# Exploring a nanobody interface with a PadR regulator

The target is a DNA-binding PadR family transcriptional regulator from Mumia.

Target sequence: MRTTEFDTPFGPRSGPKTRRRDHRGHGRGRGRGPGGPGFGPGGAPFGGPEFGAPGFGGRRRGGPRARRGDVLLAVLSVLGDEPTNGYGVIGAVAERTDGRWRPSPGSIYPVLRRLEEGDLVMSDEDGTFSLTESGRAFLADRADDVAKVWASTEPSSQAAEDLHSGIRKLARAARQVAEDGTDDQRARAAEALDEARKTLYGILAE

Starting nanobody, numbered sequentially along the chain: QVQLVESGGGLVQAGGSLRLSCAASGSIDSDATMGWYRQAPGKQRELVAAIIFGMFINYADSVKGRFTLSRDNAKNTVYLQMNSLKPEDTAVYYCNVPSGGKYWGQGTQVTVSS

Structure prediction before any mutation:
Amino acid sequence: MRTTEFDTPFGPRSGPKTRRRDHRGHGRGRGRGPGGPGFGPGGAPFGGPEFGAPGFGGRRRGGPRARRGDVLLAVLSVLGDEPTNGYGVIGAVAERTDGRWRPSPGSIYPVLRRLEEGDLVMSDEDGTFSLTESGRAFLADRADDVAKVWASTEPSSQAAEDLHSGIRKLARAARQVAEDGTDDQRARAAEALDEARKTLYGILAE
Amino acid sequence: QVQLVESGGGLVQAGGSLRLSCAASGSIDSDATMGWYRQAPGKQRELVAAIIFGMFINYADSVKGRFTLSRDNAKNTVYLQMNSLKPEDTAVYYCNVPSGGKYWGQGTQVTVSS
């Protein structure tokens, strides 16, 4: 074999390559989970890049491939409704699941790149992604699997639904304080969040 | 450095079968897209089949139901089983790994006679 040269039938590169960090709220909780707690850039407001992701309540080995498969199907489903950029995909997944699942840019952009490499998705110069004809057929053939992905994000009970809803509302309020509050207000909000965290751990110890 | 080794091409009568294989050497992510492309005389190179994340396979419409792509992750090898071959399948078939620097094999000729 003599293939030593880089050459590609695809365009040089698709979509945005980097996520931005929010410069507000620097410091606290910096060592926690991907994307940091509270004010974290990279999507998830509470430090988990894929909070509420399919398989979150899984009891057995799912492996990274199984979760990537669910992300892949979710991305195709979103783009089947409307072309959008990578952040638009993240927002659509979050909206469709009432915030129960907000994937990170770090999980979404690799999936978009792979889908483009496999000719299921295409992009334009502005970073807008859309399904190819193959992508639409692929998605249609897997309608049941897509339905299972979305269903797996539903809470298992009213209490679980209430908990997930509370997390989303708290994150929204915290973000608003971070963006619009004074530094004194931000400090008081951080303290309130820390107390809430302690309370939640106390509930699990009962 | 990734190198690709293709095999399995040849001459076959219409309705016949061939199995192509592509072994990749070097460091390739287990979830890297790998696949087969083909180029017929006077035409642009087109996707035949690609495996995505090692689990999902996209086939060109013209080969669905006749071609089957599989991957052996332990060997970093993809296989293309081509059944019910047609003269229109005549082309040079290339293995490709788009994400890892877009490595191409040298290609293998598949010729389907009437």

Nothing here is measured in a lab: the structures and the effects on binding are all computer predictions.

## 1. P98→A

Q: Binder P98, in CDR3, rests against target E117. True or false: P98→A costs some predicted binding.

A: False; predicted binding is retained. The pose shifts, but alanine still meets E117, which may explain the tie. The starting design remains the current lead.

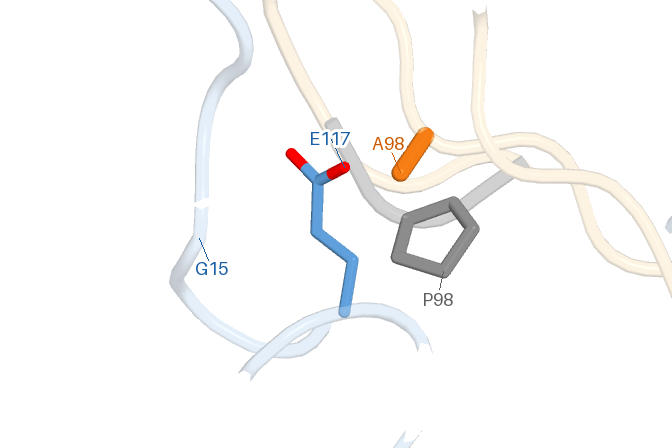
P98→A near target E117, with the old binder overlaid on the new pose, the old side chain gray, the new one orange and target residues blue. Dashes in these pictures mark polar contacts in a single prediction; the discussion ignores those that don't recur across predictions.

## 2. M55→E

Q: Binder M55, in CDR2, lies against target R65. Does M55→E raise, lower or preserve predicted binding?

A: It raises it, and this mutant becomes the current lead. The pose shifts and glutamate only grazes R65. Its negative charge may suit this arginine-rich stretch, though no salt bridge appears.

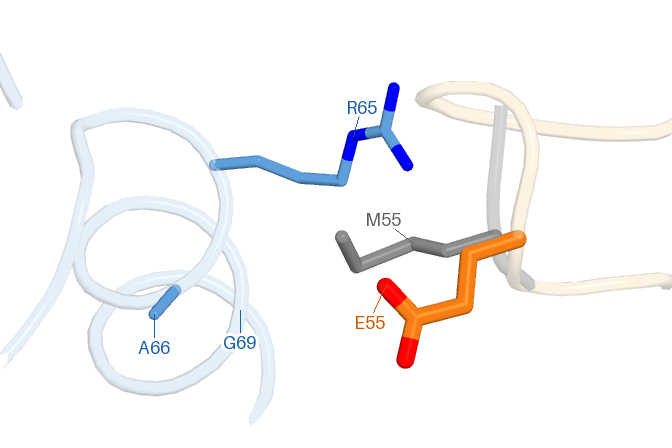
M55→E beside target R65, A66 and G69.

## 3. P98→A alongside E55

Q: Binder P98 still touches target E117. What is the predicted effect of P98→A now?

A: Improvement. Alanine keeps the E117 contact, while binder I52 trades target G118 and L120 for L115. The substitution's value apparently depends on the residue at binder position 55. A98 joins the current lead.

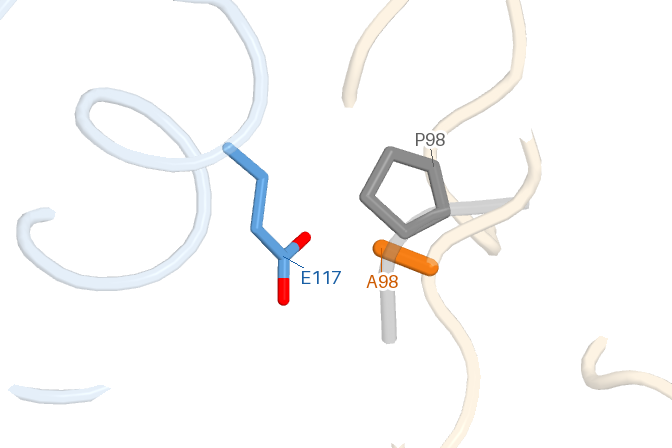
P98→A beside target E117.

## 4. F53→L

Q: Binder F53, in CDR2, nestles among target R68, L72, V111 and R114. True or false: F53→L weakens modelled binding.

A: False; modelled binding holds, and the current lead stays. In a shifted pose, leucine keeps all those partners except V111, and binder I52 swings back from L115 to G118 and L120. The aromatic ring seems dispensable.

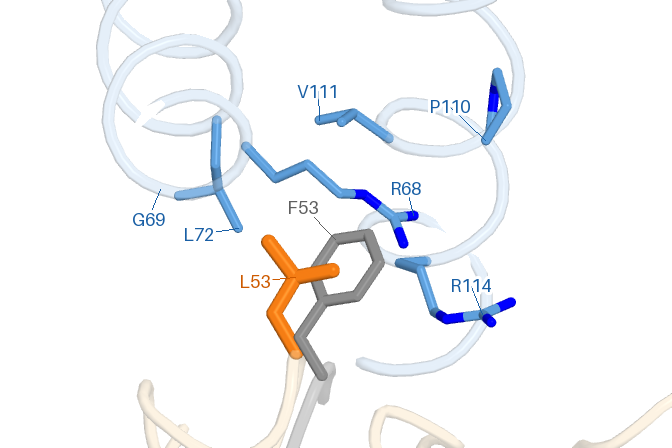
F53→L among target R68, L72, V111 and R114.

## 5. T33→V, F53→L and G101→V

Q: Binder T33, in CDR1, hydrogen-bonds to target E117, F53 occupies the patch around target L72, and G101 in CDR3 has no stable partner. Do T33→V, F53→L and G101→V together raise, lower or preserve predicted binding?

A: They raise it, and all three enter the current lead. V33 gives up the hydrogen bond but presses against target R114 and E117, perhaps favoring their nonpolar stems. L53 loses V111, and V101 finds no lasting contact.

Elsewhere, binder I52 moves from target L115 to G118 and L120, F56 gains target L73, and L47 leaves target D119. No single substitution can take the credit.

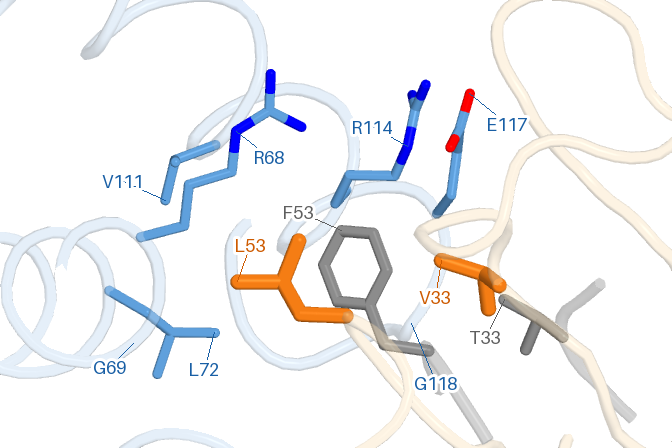
F53→L and T33→V near target R68, L72, R114 and E117.

## 6. G100→I

Q: The backbone of binder G100, in CDR3, hydrogen-bonds to target E117. What verdict describes predicted binding after G100→I?

A: Decline. Isoleucine loses the bond and makes no lasting contact, possibly because the loop needs glycine's flexibility. The current lead keeps G100.

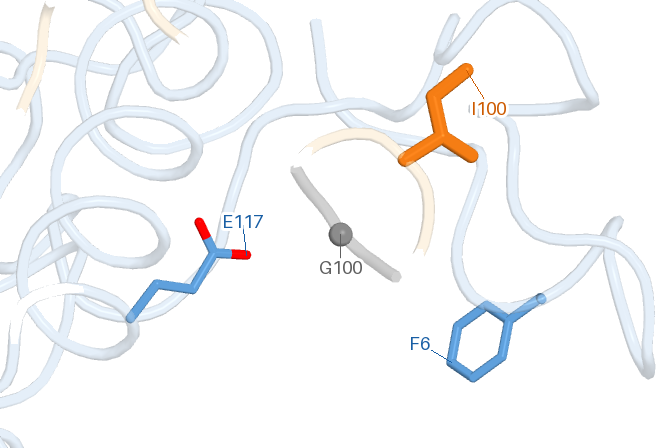
G100→I with target F6 and E117.

## 7. S99→Q

Q: Binder S99, in CDR3, only brushes target R114 and E117. True or false: S99→Q sacrifices predicted binding.

A: False; the prediction is about the same. Glutamine stays just as peripheral, the likely reason, although binder D29 gains a salt bridge to R114. The current lead is unchanged.

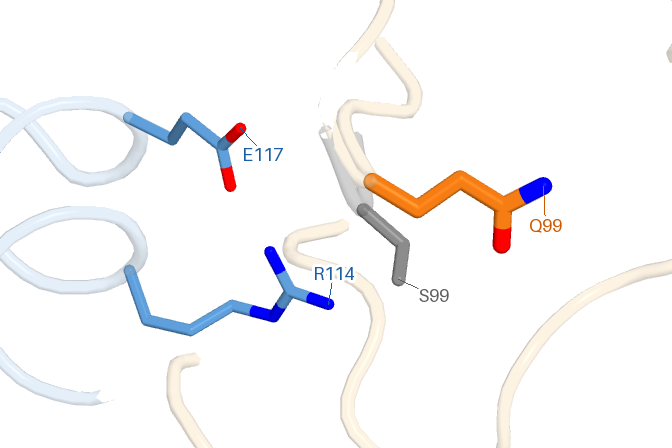
S99→Q near target R114 and E117.

## 8. I52→Y, F56→L and V101→R

Q: In the binder's CDR2, I52 touches target R114, G118 and L120, while F56 covers target G69, L72, L73 and F138. Binder V101 has no regular partner. Do I52→Y, F56→L and V101→R raise, lower or preserve computed binding?

A: They lower it, so none is kept. The pose shifts. Y52 hydrogen-bonds to the G118 backbone but leaves R114, L56 holds only L72, and R101 skims target E117.

Binder V33 loses E117 and binder N58 loses its bond to G118, despite new contacts from binder D29, I57 and N58. Reduced hydrophobic coverage at 56 is one plausible cause, but the substitutions cannot be separated.

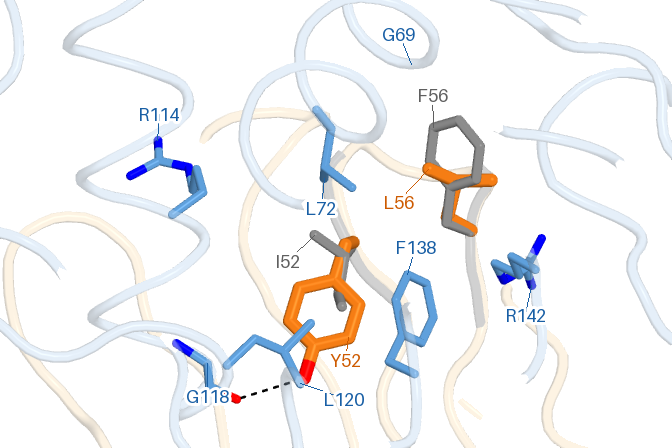
F56→L and I52→Y near target L72, G118, L120 and F138, with the old binder overlaid on the new pose.

## 9. L53→F, I57→V and V101→I

Q: Binder L53 contacts target R68, L72 and R114, I57 in CDR2 grazes target F138 and R142, and V101 is unengaged. What do L53→F, I57→V and V101→I do to predicted binding?

A: Nothing. F53 regains target V111, while V57 and I101 behave like their predecessors. Binder L47 recovers target D119, but I52 loses R114 and F56 loses target L73. These changes may cancel out, and the current lead stands.

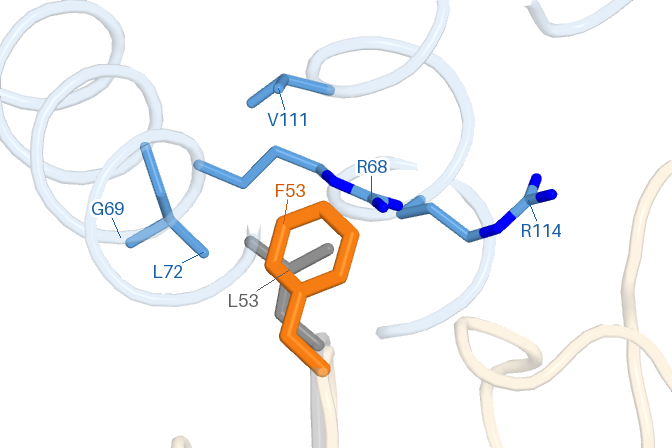
L53→F among target R68, L72, V111 and R114.

## 10. V33→T, S99→Q and G100→R

Q: Binder V33 sits against target R114 and E117, S99 brushes both, and G100 bonds to E117. True or false: V33→T, S99→Q and G100→R cost predicted binding.

A: True, some predicted binding is lost, and the mutant is set aside. In a shifted pose, T33 hydrogen-bonds to E117 and Q99 makes a backbone hydrogen bond with target R113, which R100 merely grazes. Losing the bond at 100, or the R114 contact at 33, could be responsible.

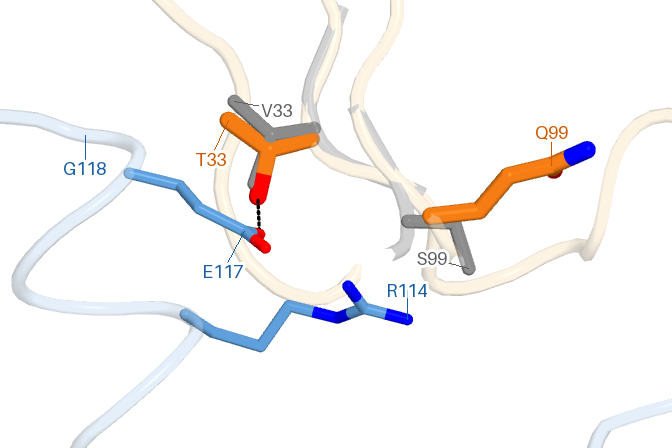
V33→T and S99→Q near target R114 and E117, with the old binder overlaid on the new pose.

## 11. I52→S

Q: Binder I52 spans target R114, G118 and L120. Does I52→S raise, lower or preserve predicted binding?

A: It lowers it sharply. Serine hardly reaches R114 and G118 and loses L120, and a new salt bridge from binder D29 to R114 does not compensate. This junction of helix and loop likely needs nonpolar bulk. I52 stays.

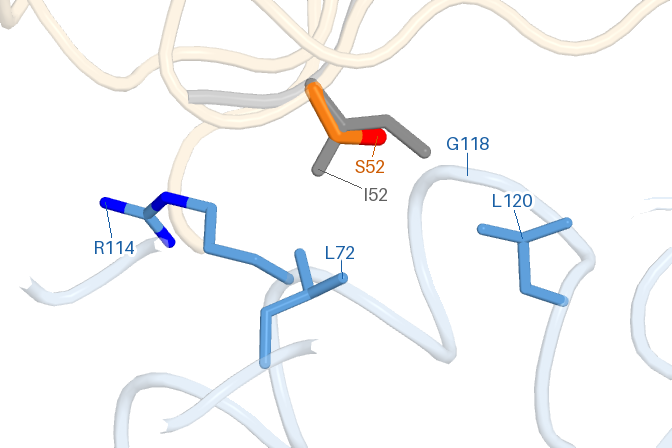
I52→S beside target R114, G118 and L120.

## 12. A50→M, S99→D and G100→H

Q: Binder A50, in CDR2, skims target G118, S99 skims target R114 and E117, and G100 bonds to E117. Which word sums up the predicted effect of A50→M, S99→D and G100→H?

A: Decline. Yet M50 settles against G118, D99 forms a salt bridge with R114, and H100 keeps the E117 backbone bond while hydrogen-bonding to target R113. Binder N58 loses its bond to G118, but the contacts do not clearly explain the result. The current lead stays.

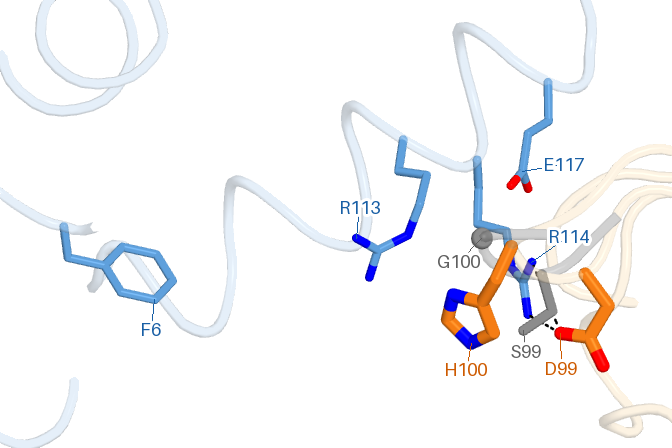
G100→H and S99→D near target R113, R114 and E117.

## 13. V33→S

Q: Binder V33 leans on target R114 and E117. True or false: V33→S weakens modelled binding.

A: True, and the modelled loss is large. Serine makes only glancing contact with target R114, E117 and G118, suggesting that valine's branched, nonpolar bulk matters. V33 is kept.

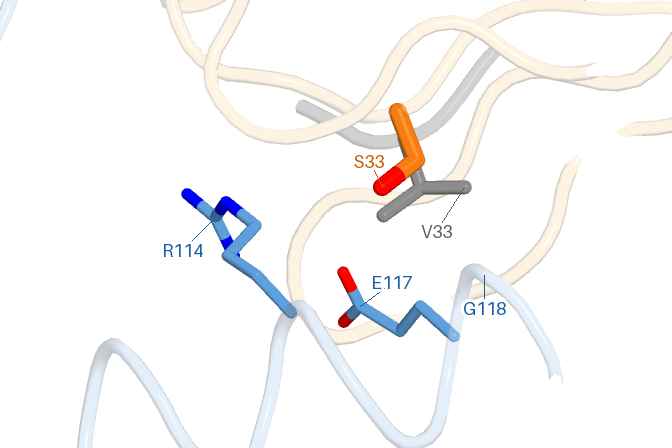
V33→S beside target R114, E117 and G118.

## 14. V33→G, L53→Q and N58→Y

Q: Binder V33 meets target R114 and E117, and L53 meets target R68, L72 and R114. Binder N58, in CDR2, bonds to the target's G118 backbone and touches L120. Do V33→G, L53→Q and N58→Y raise, lower or preserve predicted binding?

A: They lower it, and none carries forward. G33 disengages, and Q53 bonds to the R68 backbone but loses R114, as does binder I52. Y58 exchanges the G118 bond for one to target S134 and adds contact with target F138. Thinner packing around R114 may outweigh the gains.

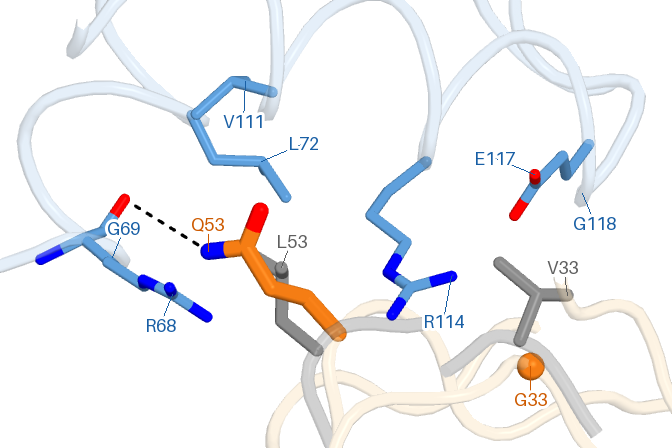
L53→Q and V33→G near target R68, L72, R114 and E117.

## 15. V101→Q

Q: Binder V101 has no persistent target contact. What is the predicted consequence of V101→Q?

A: None. The pose shifts, but glutamine also finds no partner, which probably explains the tolerance. The current lead remains.

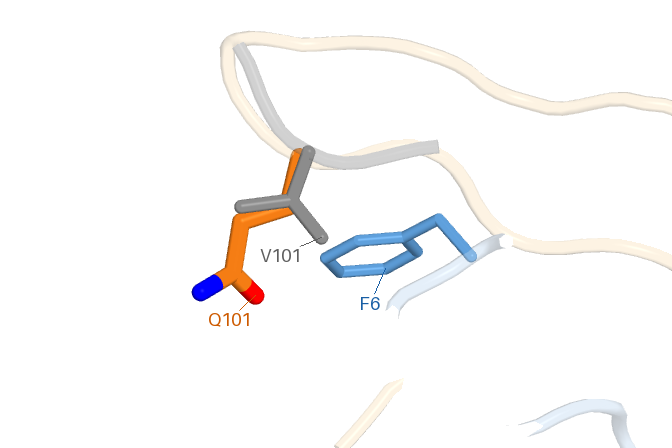
V101→Q with target F6, the old binder overlaid on the new pose.

## 16. G100→D

Q: Binder G100 holds target E117 through a backbone hydrogen bond. True or false: G100→D costs predicted binding.

A: True, predicted binding falls, so glycine stays. Like isoleucine, aspartate loses the bond. A side chain may hinder the loop's fit, and repulsion from E117 could add to that.

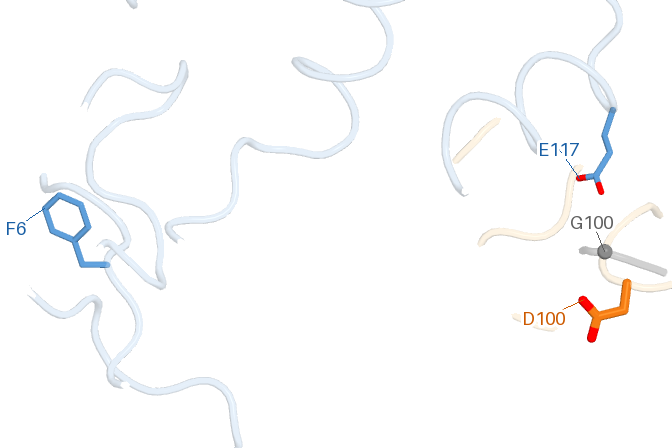
G100→D with target F6 and E117.

## What this target wants

The best design is mutant 5, which carries T33→V, F53→L, M55→E, P98→A and G101→V. It is predicted to bind far better than the start, with a confidently modelled interface.

Final sequence: QVQLVESGGGLVQAGGSLRLSCAASGSIDSDAVMGWYRQAPGKQRELVAAIILGEFINYADSVKGRFTLSRDNAKNTVYLQMNSLKPEDTAVYYCNVASGVKYWGQGTQVTVSS

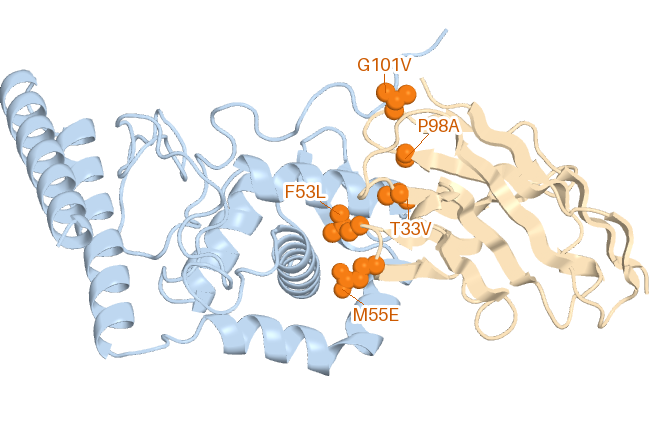
The final complex, with the target pale blue, the binder pale orange and side chains that differ from the start as orange spheres.

The predictions favor a nonpolar core on the binder: valine at 33 against target R114 and E117, isoleucine at 52 across target R114, G118 and L120, and leucine or phenylalanine at 53 beside target L72. Binder F56 covers target G69, L72, L73 and F138, though its contribution is never tested alone.

Polar contacts surround that core. Binder D31 forms salt bridges with target R68 and R114, and framework K64 with target D141, while binder N58 bonds to the target's G118 backbone. Binder D61 sits near target E133, an untested pairing of like charges.

The predictions also favor binder E55 together with A98, and glycine at 100 for its backbone bond to target E117. Glutamine is tolerated at 99 or 101. They argue against shrinking 33 or 52 to serine, replacing G100, or assuming that extra hydrogen bonds and salt bridges will make up for lost packing.